Mutations in a minibinder against PhnG

The target was the phosphonate C-P lyase system protein PhnG from Pseudomonadota.

Target sequence: MDLSQNEAARKHWISMLSQALPEELETAFEALAESPDYRWLRPAESGLAMVRARAGGTGQRFNLGETTMTRASILLGDTAGHGYLIGRNKRHAELAAVFDALLQQPSLQSKLLESVIQPIAERLHSNKKQQSQETDKTRVEFFTMVRGESD

Starting binder sequence: SIEFELYEAKQNVKDAANDGDEDALREALEEAIEVLEEMIEDPEYADNVPYLAYAVDELELAVEKLAAEDGELSPEEYEALIALLDILESIFQ

Folding the sequences together gives this model.
């Protein structure tokens, strides 16, 4: 397998895992033939991230708000897995990290791509299509308000 | 494109880390932060602001750690930062 193909595939599944529903990952974990034997590299931890931006291109940054992210890292054998997600769900971050490591196993990769990753991708694609239609209307109205006084 | 700039910044981080050049690594991380901050301010990326903001915070912590006396990133810390940037690149595709 070409290393660049592996990198592209991993980018895809890491993104899908971070956007999965927690129950999608829990169900997939319970469906595993054997419980994976993993240990923590970085225990799951939630933290705040500051959203900063430059007002009007002046060069000075202002805090626009905060967001909560959760991250986890595990080791499965010699393979590290990493999970990142919006919110505070530590179990979700843990499972995302576990599946990232499992998907790096050549013997499991095709099966898990089909049984775990593809259903998540299909749901997100369907949700983004519907959400984009609604968000496009809201985004246009918001964008007009933000860009100018009379937009 | 700014997405290509993010890709280049990630590659520069990887190159600096592979070279073991901590000053270059710090500079590459700072460049990546600048690209991410530009993306945060661009309405096209509004749906991804939580990931972008978190990435900025994580990279800033790494920069601060590298600036400390005897500062360095563990292999686990470095790998986690790359995974975070990979997630961002994948979301934009």
């Amino acid at each position: 397998m070409d290393l660049s193909q592996n990198e592209a595939a991993r980018k895809h599944w890491i993104s899908m895992l971070s956007q999965a529903l927690p129950e999608e990952l829990e169900t997939a974990f319970e469906a595993l033939a054997e419980s994976p034997d993993y240990r923590w590299l970085r225990p799951a931890e939630s933290g705040l991230a500051m959203v900063r931006a430059r007002a009007g291109g002046t060069g000075q940054r202002f805090n626009l708000g905060e967001t909560t992210m959760t991250r986890a890292s595990i080791l499965l054998g010699d393979t590290a897995g990493h999970g990142y997600l919006i919110g505070r769900n530590k179990r979700h971050a843990e499972l995302a990290a576990v599946f990232d490591a499992l998907l790096q196993q050549p013997s499991l990769q095709s099966k898990l791509l089909e049984s775990v990753i593809q259903p998540i991708a299909e749901r997100l694609h369907s949700n983004k299509k519907q959400q984009s239609q609604e968000t496009d209307k809201t985004r246009v109205e918001f964008f007009t308000m933000v860009r100018g006084e009379s937009d | 494109s700014i997405e290509f700039e993010l890709y280049e910044a990630k590659q520069n981080v990887k190159d600096a880390a592979n070279d073991g050049d901590e000053d270059a690594l710090r500079e590459a991380l700072e460049e990546a932060i600048e690209v991410l901050e530009e993306m945060i301010e661009d309405p096209e990326y509004a749906d991804n602001v939580p990931y972008l903001a978190y990435a900025v915070d994580e990279l800033e912590l790494a920069v601060e750690k590298l600036a400390a006396e005897d500062g360095e990133l563990s292999p686990e810390e470095y790998e986690a930062l790359i995974a975070l940037l990979d997630i961002l690149e994948s979301i934009f595709q």

All structures and effects on binding described here were computed, and none was measured in an experiment.

1. The first variant carried S90Q in the binder's fourth helix, where the serine rested against target K11. The mutation was predicted to be damaging, so the starting design remained the parent sequence. The variant could not be placed reliably on the target, leaving it only a guess that the longer glutamine was hard to accommodate.

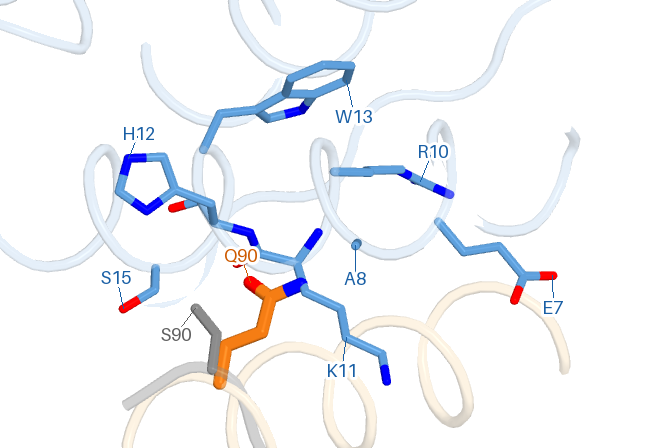
S90Q overlaid on the parent's pose near target R10, K11 and S15, with the old side chain in gray, the new one in orange and target residues in blue. The close-ups each come from a single predicted structure, whose polar contacts are dashed; the text goes by what most predictions agree on, which may be fewer bonds.

2. D86L replaced a helix 4 aspartate that also lay against target K11. It was predicted to be advantageous and entered the parent sequence. The leucine touched both E7 and K11 of the target. Binder K10 gained a salt bridge to target E7 and was no longer near the like charge of K11, while binder I87 lost contact with target Y84. Leucine probably suited the hydrocarbon stems of E7 and K11, which offer nonpolar surface despite their charged tips.

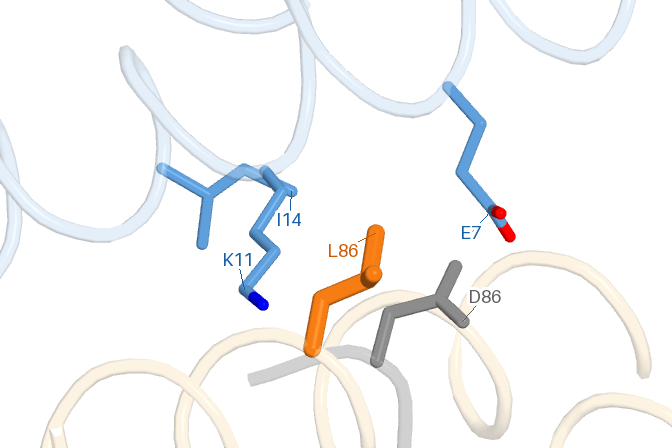
D86L beside target E7, K11 and I14.

3. In helix 4, E89Y put an aromatic ring in place of a glutamate that formed a salt bridge with target K11. The predicted effect was damaging, and E89 stayed. No dependable binding arrangement emerged, although a flexible acid plausibly made a better neighbor for the lysine than a bulky ring did.

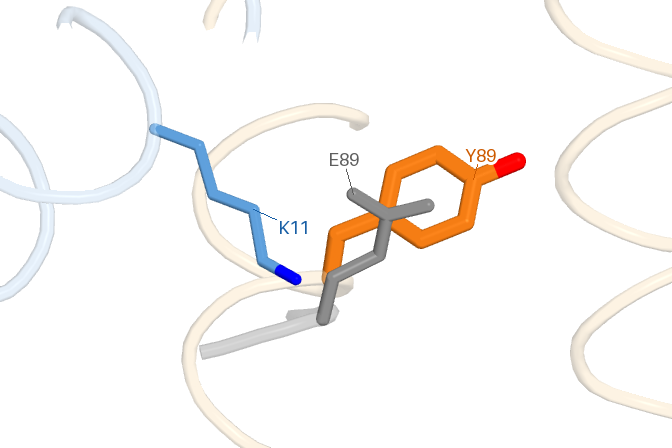
E89Y beside target K11.

4. D57Q altered a helix 3 aspartate that, in the current parent, only grazed target A49 and M50. Predicted to be advantageous, this variant became the parent sequence. The glutamine settled against target A49, and helix 2 gained contacts, with binder E37 meeting target R61 and binder E41 meeting target A53 and R54. A longer, neutral side chain may have fitted this strand better and helped seat the adjacent helix.

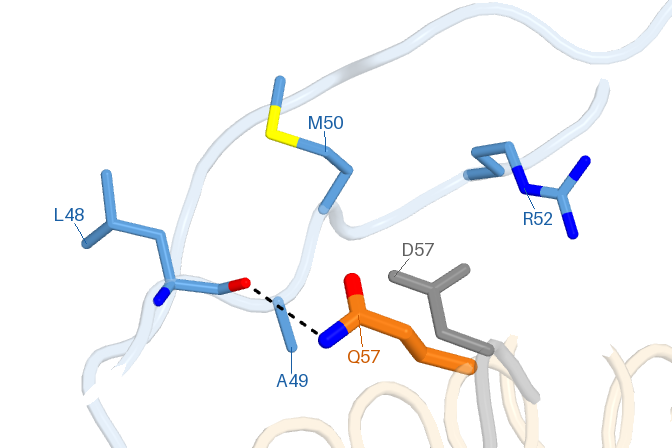
D57Q with target L48, A49, M50 and R52.

5. D15Q made the same substitution in helix 1, at an aspartate with no persistent target contact. The mutation was predicted to be tolerated, with essentially no effect, and was not kept. The glutamine likewise found no lasting partner, which probably explained the neutral result, although binder I87 lost a contact with target Y84 in this comparison.

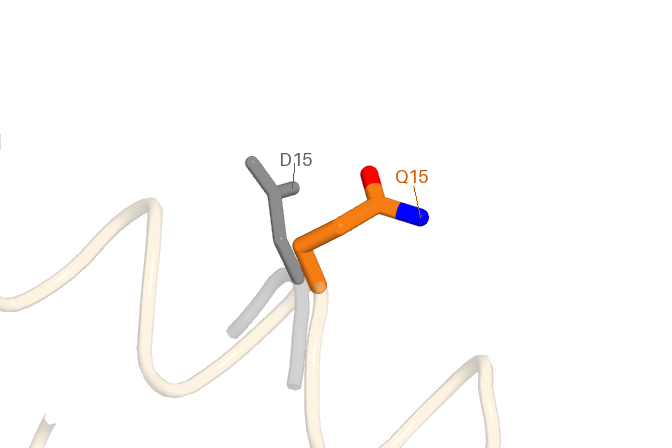
D15Q, with no target residue near enough to be drawn.

6. L84W enlarged a helix 4 leucine that sat against Y84 on a target strand. This was predicted to be severely damaging, and the leucine was retained. Tryptophan still touched Y84, but the hydrogen bond from the backbone of binder A80 to that tyrosine disappeared. The large indole may have kept the helix from seating closely.

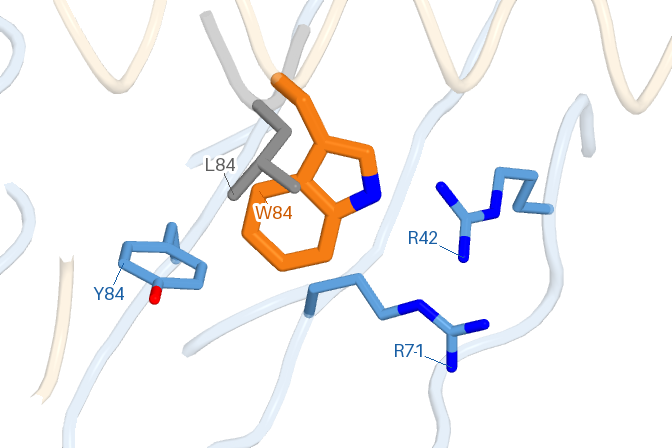
L84W near target R42, R71 and Y84, with the parent binder overlaid on the variant's pose.

7. A53L added bulk in helix 3, where the binder's alanine nestled against target V51. The variant was dropped because its predicted effect was damaging. Leucine lost the V51 contact and only brushed target R52. Binder E37 also lost its packing and salt bridge with target R61, and binder E41 left target A53. The site seemed to have room for a methyl group, with the larger side chain disturbing helix 2 as well.

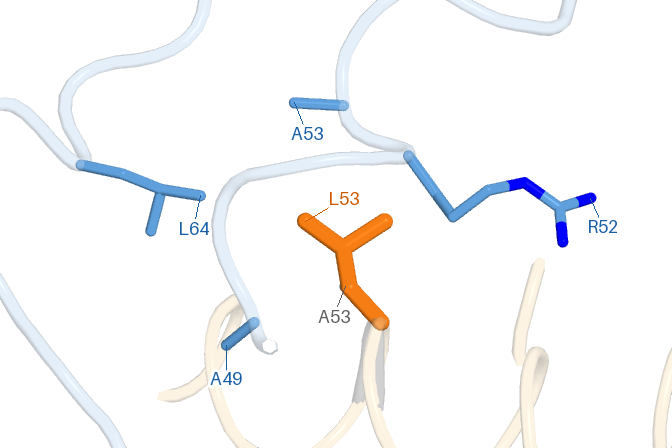
Binder A53L near target A49, R52, A53 and L64, with the parent binder overlaid on the variant's pose.

8. I87A trimmed a helix 4 isoleucine that contacted target I14 and Y84. It was predicted to be damaging and was not adopted. Alanine scarcely reached I14, and the salt bridge between binder E41 and target R54 was lost. The shorter side chain probably left a hydrophobic patch uncovered.

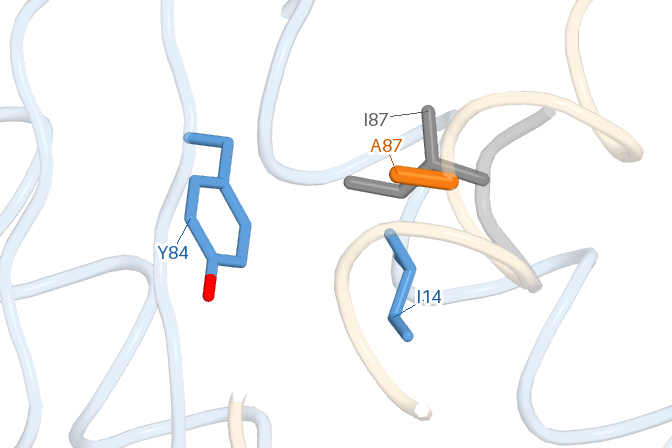
I87A with target I14 and Y84.

9. E58R reversed the charge of a helix 3 glutamate that formed a salt bridge with target R42. The reversal was predicted to be tolerated, bringing no clear change, and the parent sequence kept E58. The new arginine lay near target R42 and R71, both positive. That this had so little effect suggested that charge mattered little here, perhaps because flexible side chains can keep their tips in water.

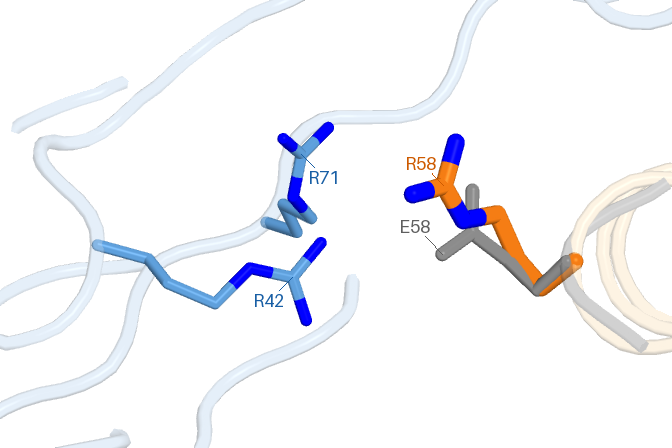
E58R beside target R42 and R71.

10. Y54F removed the hydroxyl from a helix 3 tyrosine lying against target A49, M69, R71 and Y84. Predicted to be tolerated but to offer no gain, it was not carried forward. Phenylalanine kept the same partners, so the ring appeared to do the work. Elsewhere, binder E58 gained a salt bridge to target R71 and binder S90 a hydrogen bond to target S15, while binder E60 lost its salt bridge to target R52.

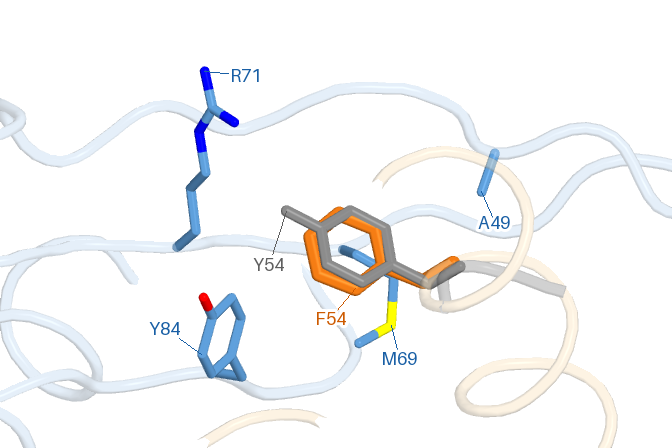
Y54F among target A49, M69, R71 and Y84.

11. E79D shortened a helix 4 glutamate that made only glancing contact with target A80 and H82. The mutation was predicted to be advantageous and joined the parent sequence. Aspartate formed a salt bridge with target R10 and a hydrogen bond with H82, although it also approached the negative charge of target D100. Hydrogen bonds appeared from the binder A80 backbone to target H82 and from binder S90 to target S15. The shorter acid probably positioned its carboxylate well enough to outweigh any repulsion.

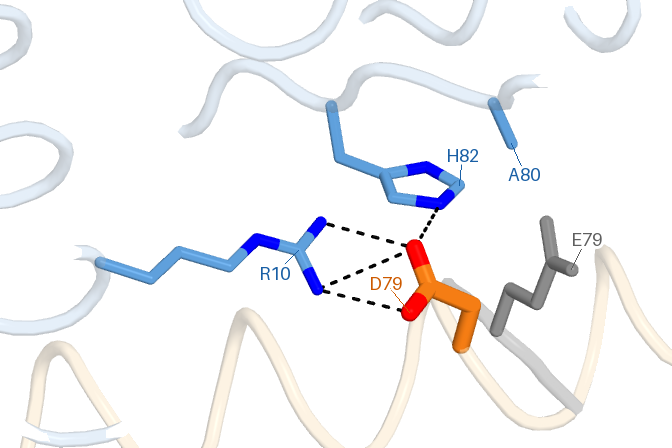
E79D with target R10, A80 and H82.

12. I87L changed the branching of the helix 4 residue that rested on target I14 and Y84. Its predicted effect was advantageous, and the variant became the parent sequence. Leucine kept the I14 contact but not the one with Y84, so the contacts did not explain the gain. Its shape or its greater preference for helices may have helped.

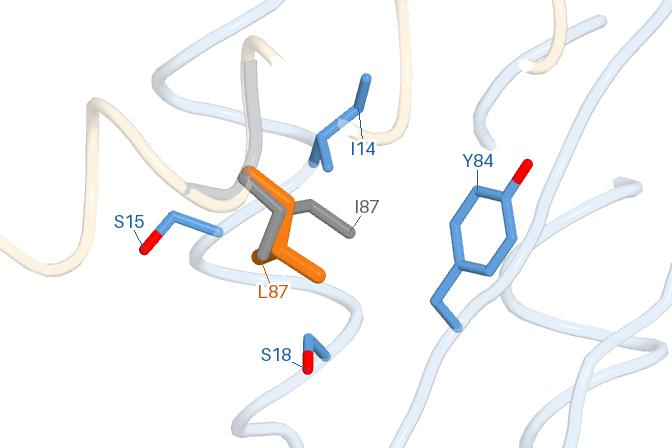
I87L with target I14, S15, S18 and Y84.

13. Y54F was tried on the updated parent, whose tyrosine still touched target A49, M69, R71 and Y84. Again it was predicted to be tolerated, with no real difference, and Y54 remained. Phenylalanine lost A49 but held the other partners, while binder E58 gained packing and a salt bridge with target R71. The hydroxyl thus seemed dispensable in both backgrounds.

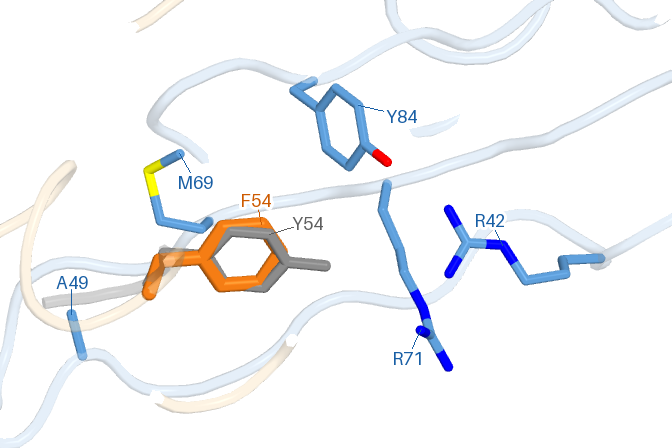
Y54F among target R42, A49, M69, R71 and Y84.

14. L87S put a small polar residue in place of the helix 4 leucine that contacted target I14. This was predicted to be damaging, so L87 stayed. Serine hardly reached I14. Binder E89 lost its salt bridge and S90 its packing with target K11, and binder P50 left target I86. New contacts from binder E41 to target R54 and binder Y51 to target Y84 evidently did not compensate. As with alanine, the likely problem was too little hydrophobic bulk.

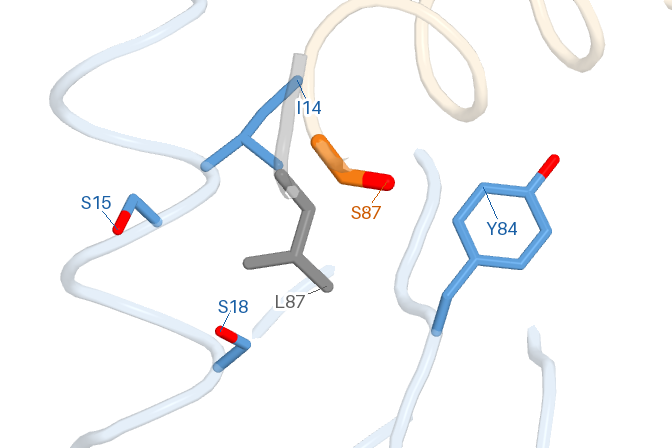
L87S with target I14, S15, S18 and Y84.

15. E58W replaced the helix 3 glutamate that paired with target R42. The mutation was predicted to be highly damaging and was discarded. Tryptophan lay against target R42 and R71, contacts that did not themselves explain the loss. Since arginine had been tolerated here, the rigid bulk of the indole was a likelier cause than the missing salt bridge.

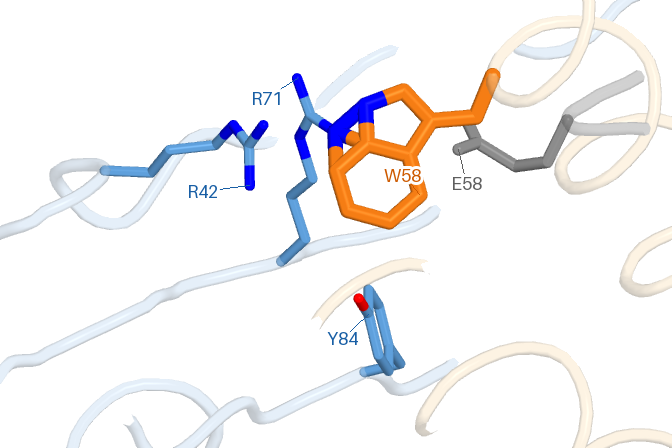
E58W beside target R42, R71 and Y84.

16. A83K introduced a long, positive side chain into helix 4, where alanine sat against target H82. The predicted effect was severely damaging, and the parent sequence was unchanged. The modelled complex was too uncertain for contacts to be assigned. Lysine may have crowded a tight site or been repelled by nearby target R10.

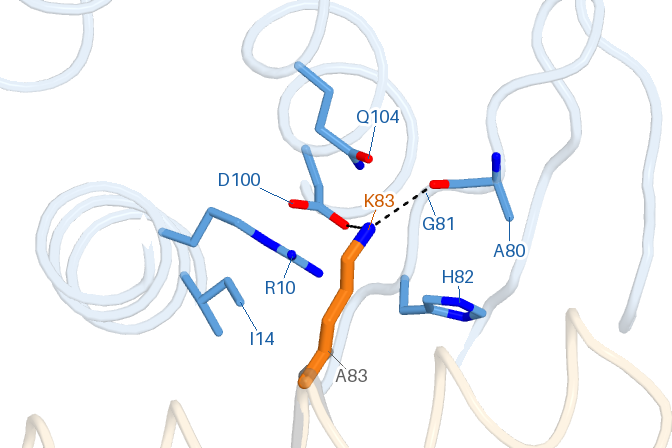
A83K near target R10, I14, H82, D100 and Q104.

17. A80G/S90G/I91L combined mutations in helix 4. Binder A80 had touched target H82 and hydrogen bonded through its backbone to H82 and Y84. Binder S90 had touched target K11 and hydrogen bonded to S15, while binder I91 had no consistent partner. The combination was predicted to be advantageous and was kept. G80 preserved the backbone bonds, G90 only skimmed K11 and S15, and L91 reached target S15 and Q19. Binder L87 added contacts with target S15 and Y84, and binder Y51 with target L85, while binder E89 lost its salt bridge to K11. Smaller residues may have let the helix settle closer as leucine extended the interface, but no mutation could be credited individually.

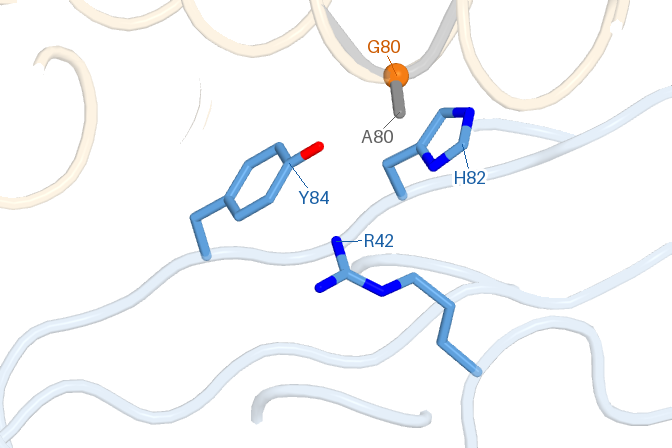
A80G, from A80G/S90G/I91L, with target R42, H82 and Y84.

That variant was the best overall, carrying D57Q/E79D/A80G/D86L/I87L/S90G/I91L. Together these mutations were predicted to be strongly advantageous relative to the starting design, and the interface was modelled with confidence.

Final binder sequence: SIEFELYEAKQNVKDAANDGDEDALREALEEAIEVLEEMIEDPEYADNVPYLAYAVQELELAVEKLAAEDGELSPEEYDGLIALLLLLEGLFQ

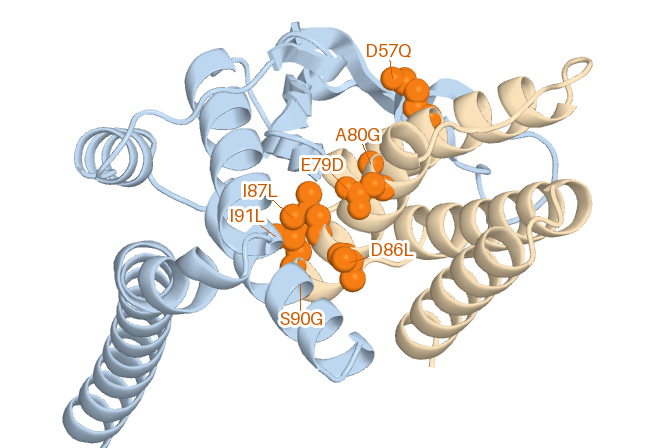
The whole final complex, with the target in pale blue, the binder in pale orange and side chains that differ from the start as orange spheres.

The predictions favored a binder that laid helix 3 across the target's strands. There, binder V49 and a small A53 met target V51, while binder P50 and Y51 covered target T67, M69, L85 and I86. An aromatic ring at binder position 54, either tyrosine or phenylalanine, suited target M69, R71 and Y84. Glutamine was preferred to aspartate at position 57, although it kept no steady contact in the final model. From helix 2, binder E37 paired with target R61, and binder E41 hydrogen bonded to the backbone of target R54.

Along helix 4, the predictions favored a short acid at position 79 for target R10 and H82, small residues at 80 and 83 beside H82, and leucine at 84 against target Y84. Leucines at 86 and 87 suited the target helix bearing E7, K11 and I14, with glutamate at 89 beside K11. Glycines at 80 and 90 and leucine at 91 were supported only as a set. The predictions argued against leucine at 53, alanine or serine at 87, tyrosine at 89 and glutamine at 90, and most strongly against tryptophan at 58 or 84 and lysine at 83.